# Mutating a nanobody against a Flavobacterium META domain-containing protein

The target, a META domain-containing protein from Flavobacterium: MKKLIVLFILVLISSCKSGKPAEPQFTKTGALDGNWVLEFVSGGDMQTLYPGNAPTLFVDLKQNRASGKNGCNNYSGPITVVGNRLNFSENMISTKMFCPGEGEKTYMNAIQKVNAFDIGTDGKLVLISGDIVVMRFVKN

The starting nanobody, numbered sequentially along its chain: QVQLQESGGGLVQAGGSLRLSCAVSGITFRELTMYWYRQAPGKQRELVAIIFSDGRAFYADSAKGRFTISRDNTKNTVYLQMDNLKPEDTAVYYCNAERGGDSYWGQGTQVTVSS

Here is the predicted structure of the unmutated complex.
């Protein structure tokens, strides 16, 4: 009984270790999941764009969807995540409240430029186009 | 006590180059994400570049192709190499790091680009 259990455990350990691809060197995909608050966006000053509450991003990796506030309206839609690559669908939808200023437009344009993400040792999420920082978030 | 100290600023003609340094003490440097910011008179402080602890670098759009951020973990120093400088690059340049919700800033170094 104990010898069969030990043999079974050894086989599982060997199989799991030898065939598994390494995690991405720059990011851990699971760390993207959860709630984020915008602190930087390319194309404008945060205080001017979002004098009230900053925009938010909720990432649901189980459903491959993102949602949140874009400075005014609620938005949601599909995302694609493979390693450190991230794309927001062109099919992102939002509520249609009228909102003065450039905040909503700036946010929604920014997420469409994103093609990658990374998380630094300070825990901040950067959303990237090539090597250009498009947006940066802090964990909520 | 954490200290960030910038150096290497100065007056340079348009098209010229400068290399900024930021020496870091009082904190484990090799694990930090480091930032360069700049602030022109009467303007908001703006992000210039980011370097992660593993050396990967990201740039604000205004800096792409002209500026290079780098780090030397043996000297606890982050650098900003600025090439093809333009008058609109005139600003005070700051290095920055964040850890555990605390934000650490240097005193800044002036860069002035004459036409």
């Amino acid at each position: 009984m104990k010898k069969l259990i030990v043999l079974f455990i050894l086989v599982l350990i060997s199989s799991c270790k030898s065939g598994k691809p390494a995690e991405p060197q720059f990011t851990k995909t699971g760390a993207l999941d959860g709630n984020w608050v915008l602190e930087f966006v390319s194309g404008g000053d945060m205080q001017t764009l979002y004098p009230g509450n900053a925009p938010t991003l909720f990432v649901d990796l189980k459903q491959n969807r993102a949602s949140g506030k874009n400075g005014c309206n609620n938005y949601s839609g599909p995302i694609t995540v493979v390693g450190n690559r991230l794309n927001f669908s062109e099919n992102m939808i939002s509520t249609k409240m009228f909102c003065p200023g450039e905040g909503e437009k700036t946010y929604m344009n920014a997420i469409q430029k994103v093609n990658a993400f990374d998380i630094g040792t300070d825990g901040k999420l950067v959303l990237i186009s090539g090597d250009i920082v498009v947006m940066r978030f802090v964990k909520n | 006590q954490v200290q960030l100290q910038e150096s290497g600023g100065g007056l340079v003609q348009a098209g010229g180059s400068l290399r900024l340094s930021c020496a870091v003490s009082g904190i484990t440097f090799r694990e930090l994400t480091m930032y360069w910011y700049r602030q022109a008179p009467g303007k908001q402080r703006e992000l210039v570049a980011i370097i992660f602890s593993d050396g990967r670098a990201f740039y604000a759009d205004s800096a792409k192709g002209r500026f290079t951020i780098s780090r030397d973990n043996t000297k606890n120093t982050v650098y900003l190499q600025m090439d093809n400088l333009k008058p609109e690059d005139t600003a005070v340049y700051y290095c920055n790091a964040e850890r555990g919700g605390d934000s650490y800033w240097g005193q800044g170094t002036q860069v002035t680009v004459s036409s």

All structures and binding outcomes here are predictions, and none was tested by experiment.

## 1. L32I and T33S

The first mutant changed two neighbors in the nanobody's CDR1. L32 only grazed target T121, whereas T33 hydrogen-bonded to it through both backbone and side chain.

The pair seemed very unfavorable to predicted binding, and the starting design was kept. No reliable complex emerged. Serine retains a hydroxyl, but threonine's methyl group may have helped to orient it.

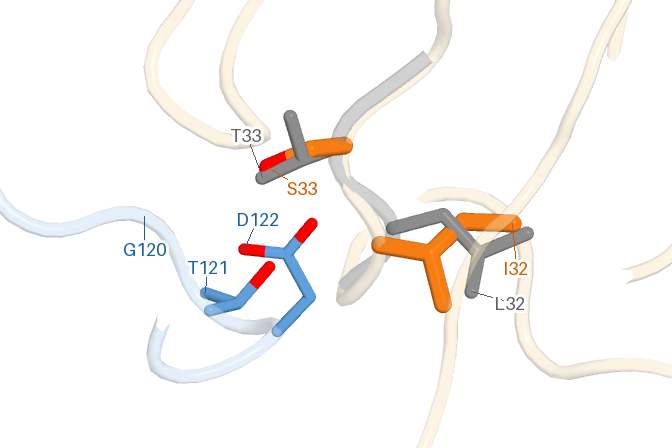
T33S and L32I overlaid on the earlier pose near target G120, T121 and D122, with old side chains gray, new ones orange and target residues blue. These views use one predicted model apiece and draw its polar contacts as dashes; some don't hold up in repeat predictions, and the text doesn't count them.

## 2. R56Q and Y59W

In CDR2, R56 formed a salt bridge with target D118, while Y59 paired its backbone with those of target D131 and V133.

Predicted binding was sharply reduced, and the mutant was dropped. Its position on the target was uncertain. Neutral glutamine cannot form the salt bridge, a plausible cost, although tryptophan's bulk could also have disturbed the backbone pairing.

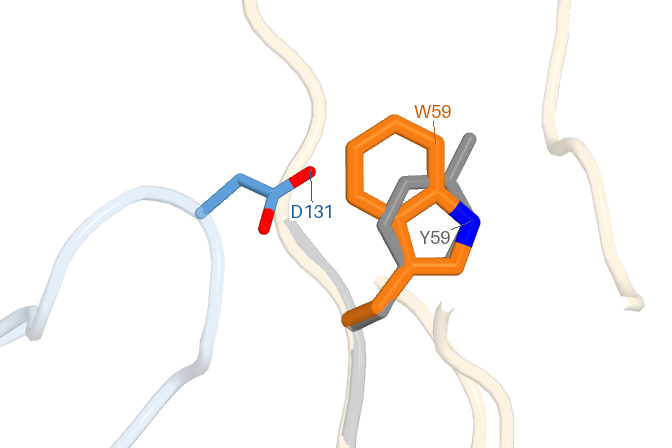
Y59W overlaid on the earlier pose beside target D131.

## 3. F58Y and E98R

F58 in CDR2 rested against target I128 and V133. E98 in CDR3 formed a salt bridge with target K124.

Edited this way, the nanobody was expected to bind far less strongly, so the starting design stayed. No dependable structure was obtained. Arginine would put a positive charge near the target's lysine, but its effect could not be separated from that of the added hydroxyl at 58.

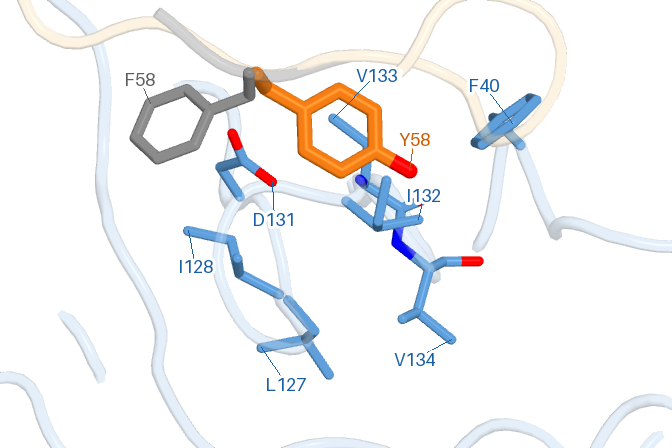
F58Y overlaid on the earlier pose among target F40, I128, D131 and V133.

## 4. E31D and F52L

E31 in CDR1 made a backbone hydrogen bond to target T121. F52 in CDR2 lay across the target strand at D118, I119 and G120.

The predicted effect on affinity was strongly detrimental, and neither mutation was kept. The mutant could not be placed with confidence. Aspartate could in principle make the same backbone bond, so suspicion fell more on losing the flat ring, which suits the exposed backbone around a glycine.

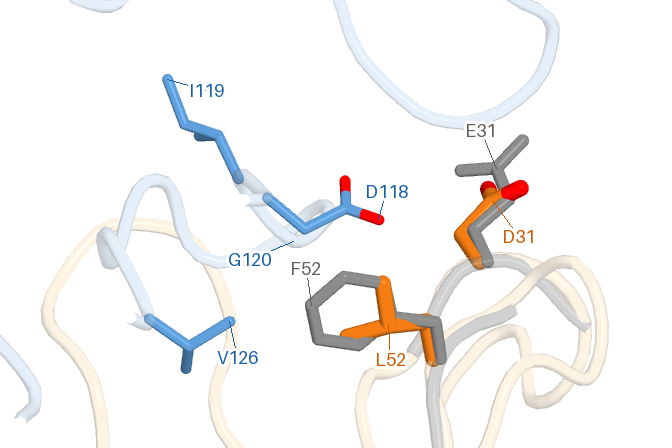
F52L and E31D overlaid on the earlier pose near target D118, I119, G120 and V126.

## 5. L32F and E98A

This mutant replaced L32, at the fringe of target T121, and E98, the salt-bridge partner of target K124.

The pair appeared favorable to predicted binding, and this became the best design so far. F32 still only brushed T121, while A98 settled against target D122. The nanobody's G100 gained a backbone hydrogen bond with target T121, and its F58 reached target D131. Removing a negative charge near D122 may have let CDR3 approach more closely, outweighing the lost salt bridge, though F32 may also have contributed.

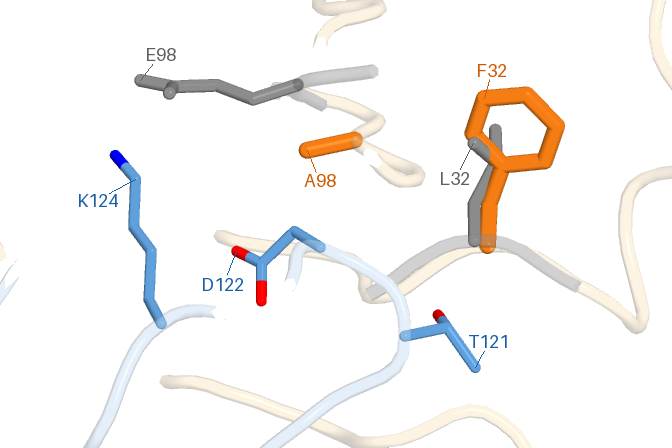
E98A and L32F beside target T121, D122 and K124.

## 6. Y35E and F52Y

Y35 in CDR1 hydrogen-bonded to target D122 and leaned on target R136. F52 covered target D118 through G120.

Modelled binding was reduced, and the best design so far stood. E35 formed a salt bridge with R136 but also sat near the like-charged D122, which probably offset the gain. Y52 kept the old ring's contacts. Elsewhere, the nanobody's I50 lost target V133, and its R56 came near the positive target K28.

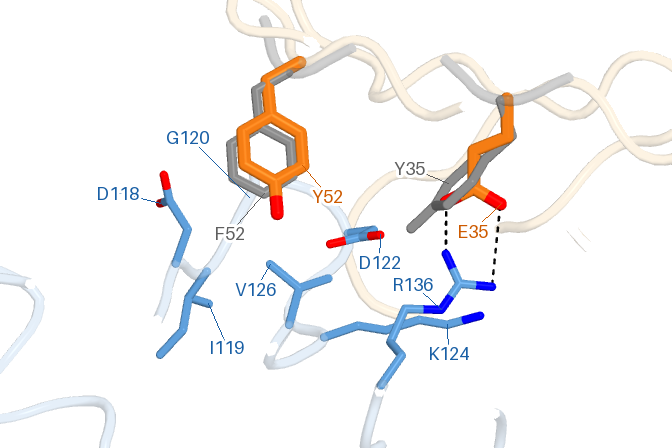
F52Y and Y35E near target D118, G120, D122 and R136.

## 7. Y59N and R99L

Y59 in CDR2 made backbone hydrogen bonds with target D131 and V133. R99 in CDR3 had only slight contact with target T121 and D122.

With these mutations, the nanobody was predicted to bind less strongly, and both were discarded. N59 preserved the backbone bonds and L99 pressed against T121, but framework K64 lost its salt bridge with target D131. The tyrosine ring may have supported that arrangement, or R99 may have offered useful positive charge near D122.

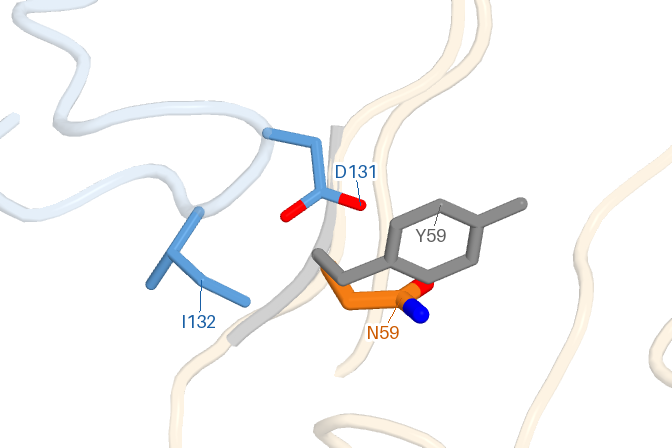
Y59N beside target D131 and I132.

## 8. F52L and A98E

F52 spanned target D118 through G120, and A98 touched target D122. The second mutation restored the starting glutamate.

The expected effect on affinity was highly detrimental, and the mutant was set aside. L52 reached only D118. E98 regained its salt bridge with target K124 but lay close to the negative D122. Poorer coverage of the strand and charge repulsion probably both mattered.

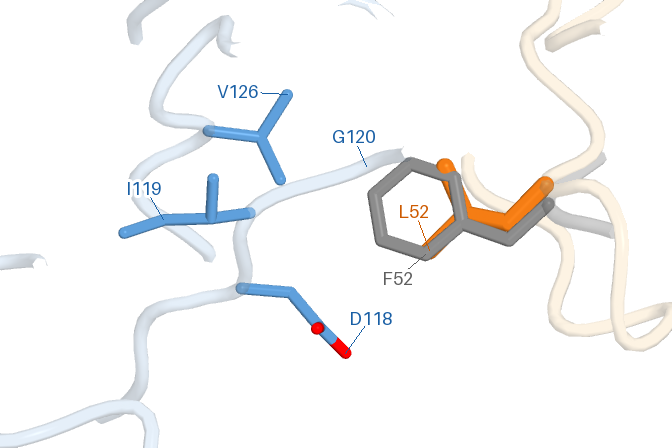
F52L against target D118, I119, G120 and V126.

## 9. S53A and F58Y

Both mutations lay in CDR2. S53 scarcely met target T121, while F58 now contacted target D118, I128, D131 and V133.

The pair seemed highly favorable to predicted binding and was carried forward as the best design so far. A53 remained peripheral. Y58 kept the ring's contacts and added a hydrogen bond to D118. Tyrosine plausibly suits this site because it covers hydrophobic side chains while offering a hydroxyl to the aspartate, although S53A may share the credit. The loss in mutant 3, which also carried F58Y, now pointed more toward E98R.

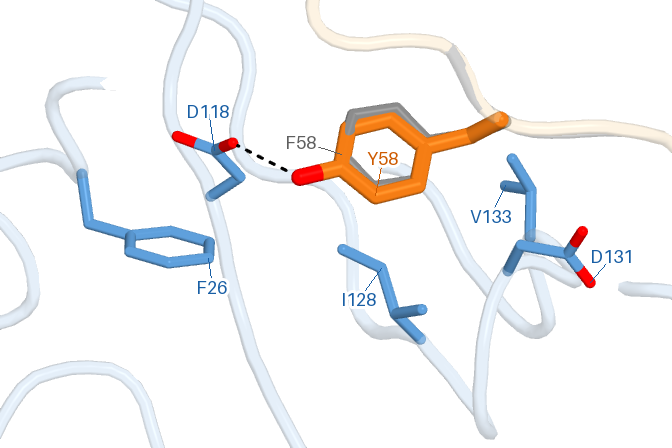
F58Y among target F26, D118, I128, D131 and V133.

## 10. Y58I and A98Y

Y58 hydrogen-bonded to target D118 and rested on target I128, D131 and V133. A98 sat against target D122.

Computed binding was greatly reduced, so mutant 9 was retained. The nanobody adopted a different pose, with I58 touching only I128 and D131, and Y98 meeting target K28. Isoleucine lacks tyrosine's reach and hydroxyl, and a large ring at 98 may not have fitted where alanine did.

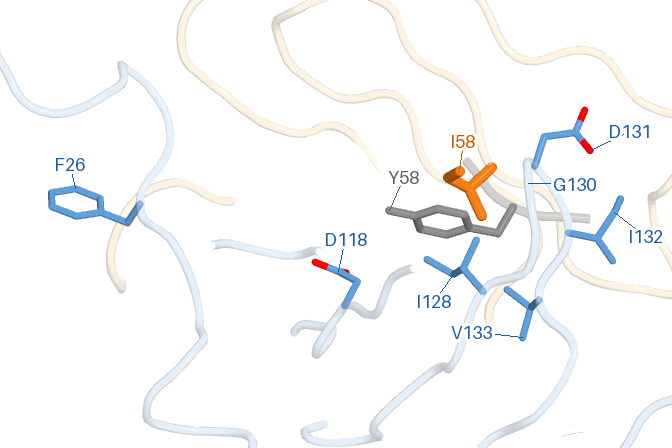
Y58I near target D118, I128, D131 and V133.

## 11. Y35I and F52Y

Y35 supplied a hydrogen bond to target D122, and F52 lay over target D118 through G120.

So altered, the nanobody was expected to bind much less strongly, and the changes were dropped. No trustworthy complex was found. Isoleucine cannot replace the hydroxyl's bond to D122. Since Y52 had kept its contacts in mutant 6, Y35I was the likelier culprit, though not a proven one.

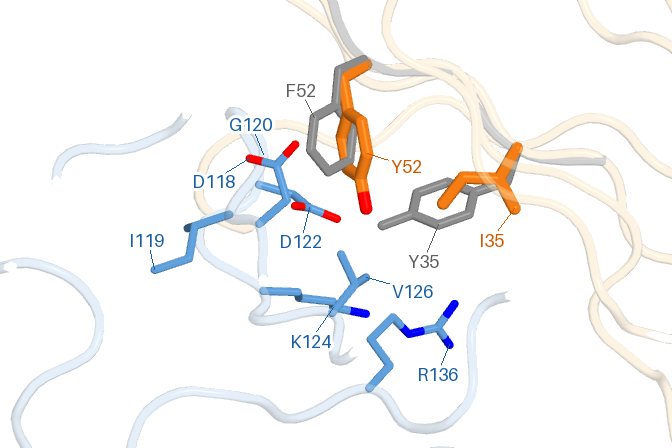
F52Y and Y35I overlaid on the earlier pose near target D118, G120, D122 and R136.

## 12. F52Y and Y58N

This mutant changed the CDR2 rings flanking target D118. F52 also covered target I119 and G120, while Y58 bonded to D118 and extended over target I128, D131 and V133.

The predicted effect on affinity was severely detrimental, and mutant 9 stayed. Y52 lost I119, and N58 held only I128 and V133. The nanobody's L47 also left target F40, and its I50 traded target V133 for V126. Asparagine was probably too short to bond to D118, and the surrounding hydrophobic contacts seem to have loosened.

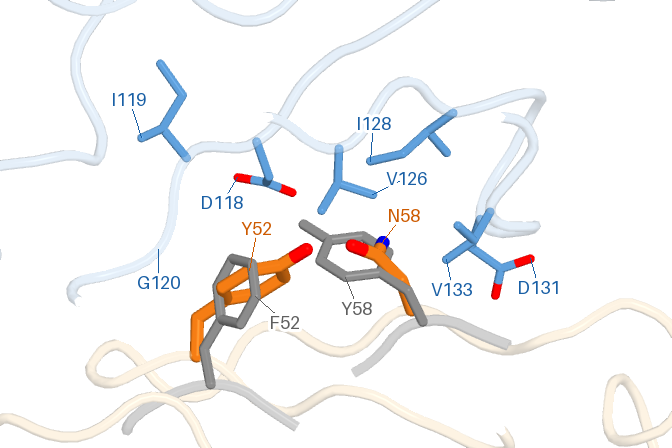
Y58N and F52Y near target D118, G120, I128 and V133.

## 13. R56S and A57L

In CDR2, R56 formed a salt bridge with target D118 and lay along target Q25, hydrogen-bonding to its backbone. A57 only skimmed target D131.

These mutations appeared very unfavorable to predicted binding and were not kept. The binding arrangement was unresolved. Serine has neither arginine's length nor its charge, so, as in mutant 2, losing the link to D118 was a plausible cause. Leucine may have added crowding.

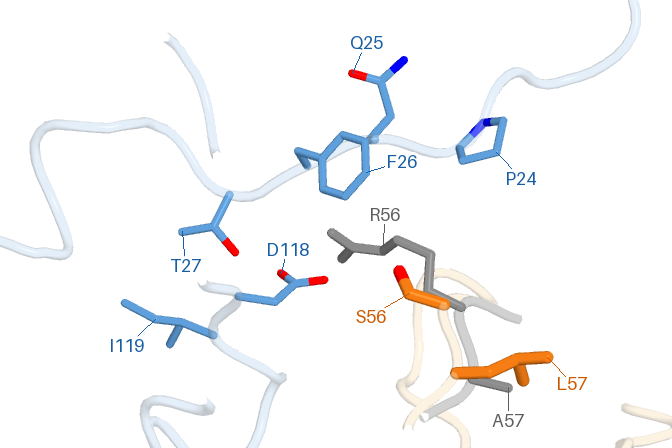
R56S and A57L overlaid on the earlier pose near target Q25, F26 and D118.

## 14. Y35R and Y58N

Each of these tyrosines hydrogen-bonded to a target aspartate, Y35 in CDR1 to D122 and Y58 in CDR2 to D118.

Predicted binding fell steeply, leaving the best design so far in place. No convincing complex formed in the prediction. Arginine might have paired with D122, but it would also have faced the positive target R136. N58 again removed the ring, so either mutation could have been responsible.

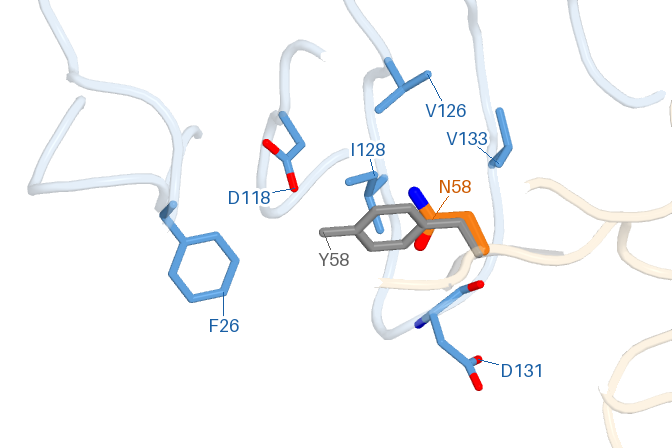
Y58N overlaid on the earlier pose near target D118, I128, D131 and V133.

## 15. D54K and A57Y

Both CDR2 residues lay at the edge of the interface, D54 just reaching target Q25 and A57 just reaching target D131.

With this pair, the nanobody was predicted to bind far less strongly, and the mutant was discarded. It could not be positioned reliably, and such slight original contacts do not explain the loss. These residues may help shape the loop that presents F52, R56 and Y58.

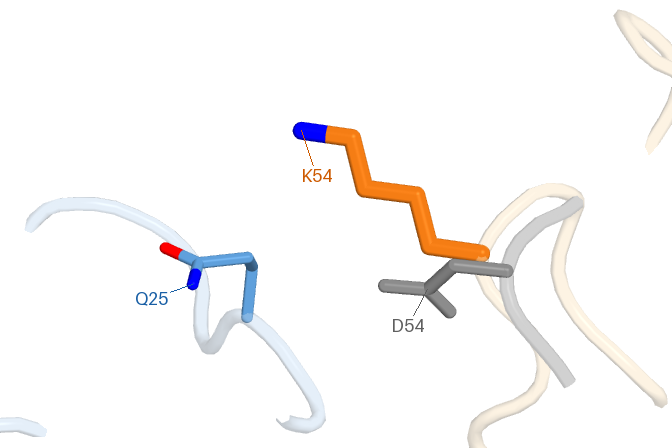
D54K overlaid on the earlier pose beside target Q25.

## 16. Y58D and A98I

Y58 in CDR2 linked target D118 to the hydrophobic target residues I128 and V133. A98 in CDR3 nestled against target D122.

The modelled effect on affinity was strongly detrimental, and neither mutation was retained. No credible pose was obtained. Aspartate would remove the ring and put a negative charge near target D118 and D131, while branched isoleucine might crowd D122.

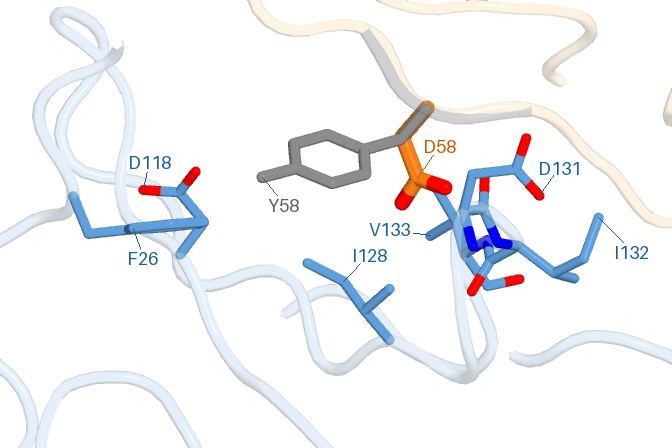
Y58D overlaid on the earlier pose among target D118, I128, D131 and V133.

## What this target wants from a binder

The best design overall was mutant 9, carrying L32F, S53A, F58Y and E98A. Its interface was modelled with confidence, and its predicted binding was far better than that of the starting nanobody.

Its sequence: QVQLQESGGGLVQAGGSLRLSCAVSGITFREFTMYWYRQAPGKQRELVAIIFADGRAYYADSAKGRFTISRDNTKNTVYLQMDNLKPEDTAVYYCNAARGGDSYWGQGTQVTVSS

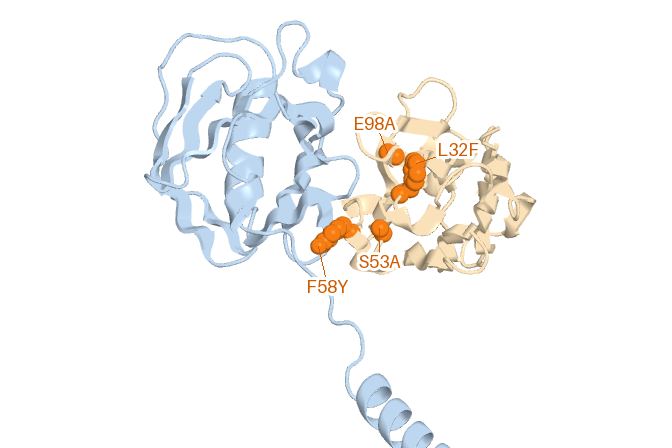
The final complex, with the target pale blue, the nanobody pale orange and side chains that differ from the start shown as orange spheres.

Because mutations always came in pairs, individual preferences remain inferences. Around target D118, the predictions favored three CDR2 side chains: phenylalanine at 52 to cover the strand through G120, arginine at 56 for the salt bridge, and tyrosine at 58 to add a hydrogen bond while covering target I128 and V133.

At the target's T121 and D122 loop, they favored threonine at 33 and tyrosine at 35 as hydrogen-bond partners, and a small, neutral alanine at 98. The backbones of the nanobody's E31 and G100 also held T121. The supporting contacts were worth preserving too: nanobody Y59 paired its backbone with target D131 and V133, Y37 hydrogen-bonded to target R136, and L47 and I50 covered the hydrophobic patch at target F40 and V133.

The predictions argued against shrinking the rings at 52 and 58, removing the charge at 56, or enlarging 57 or 98. They also disfavored charged side chains at 35 and 98, where the target presents acidic and basic residues close together, so that a salt bridge to one can bring repulsion from the other.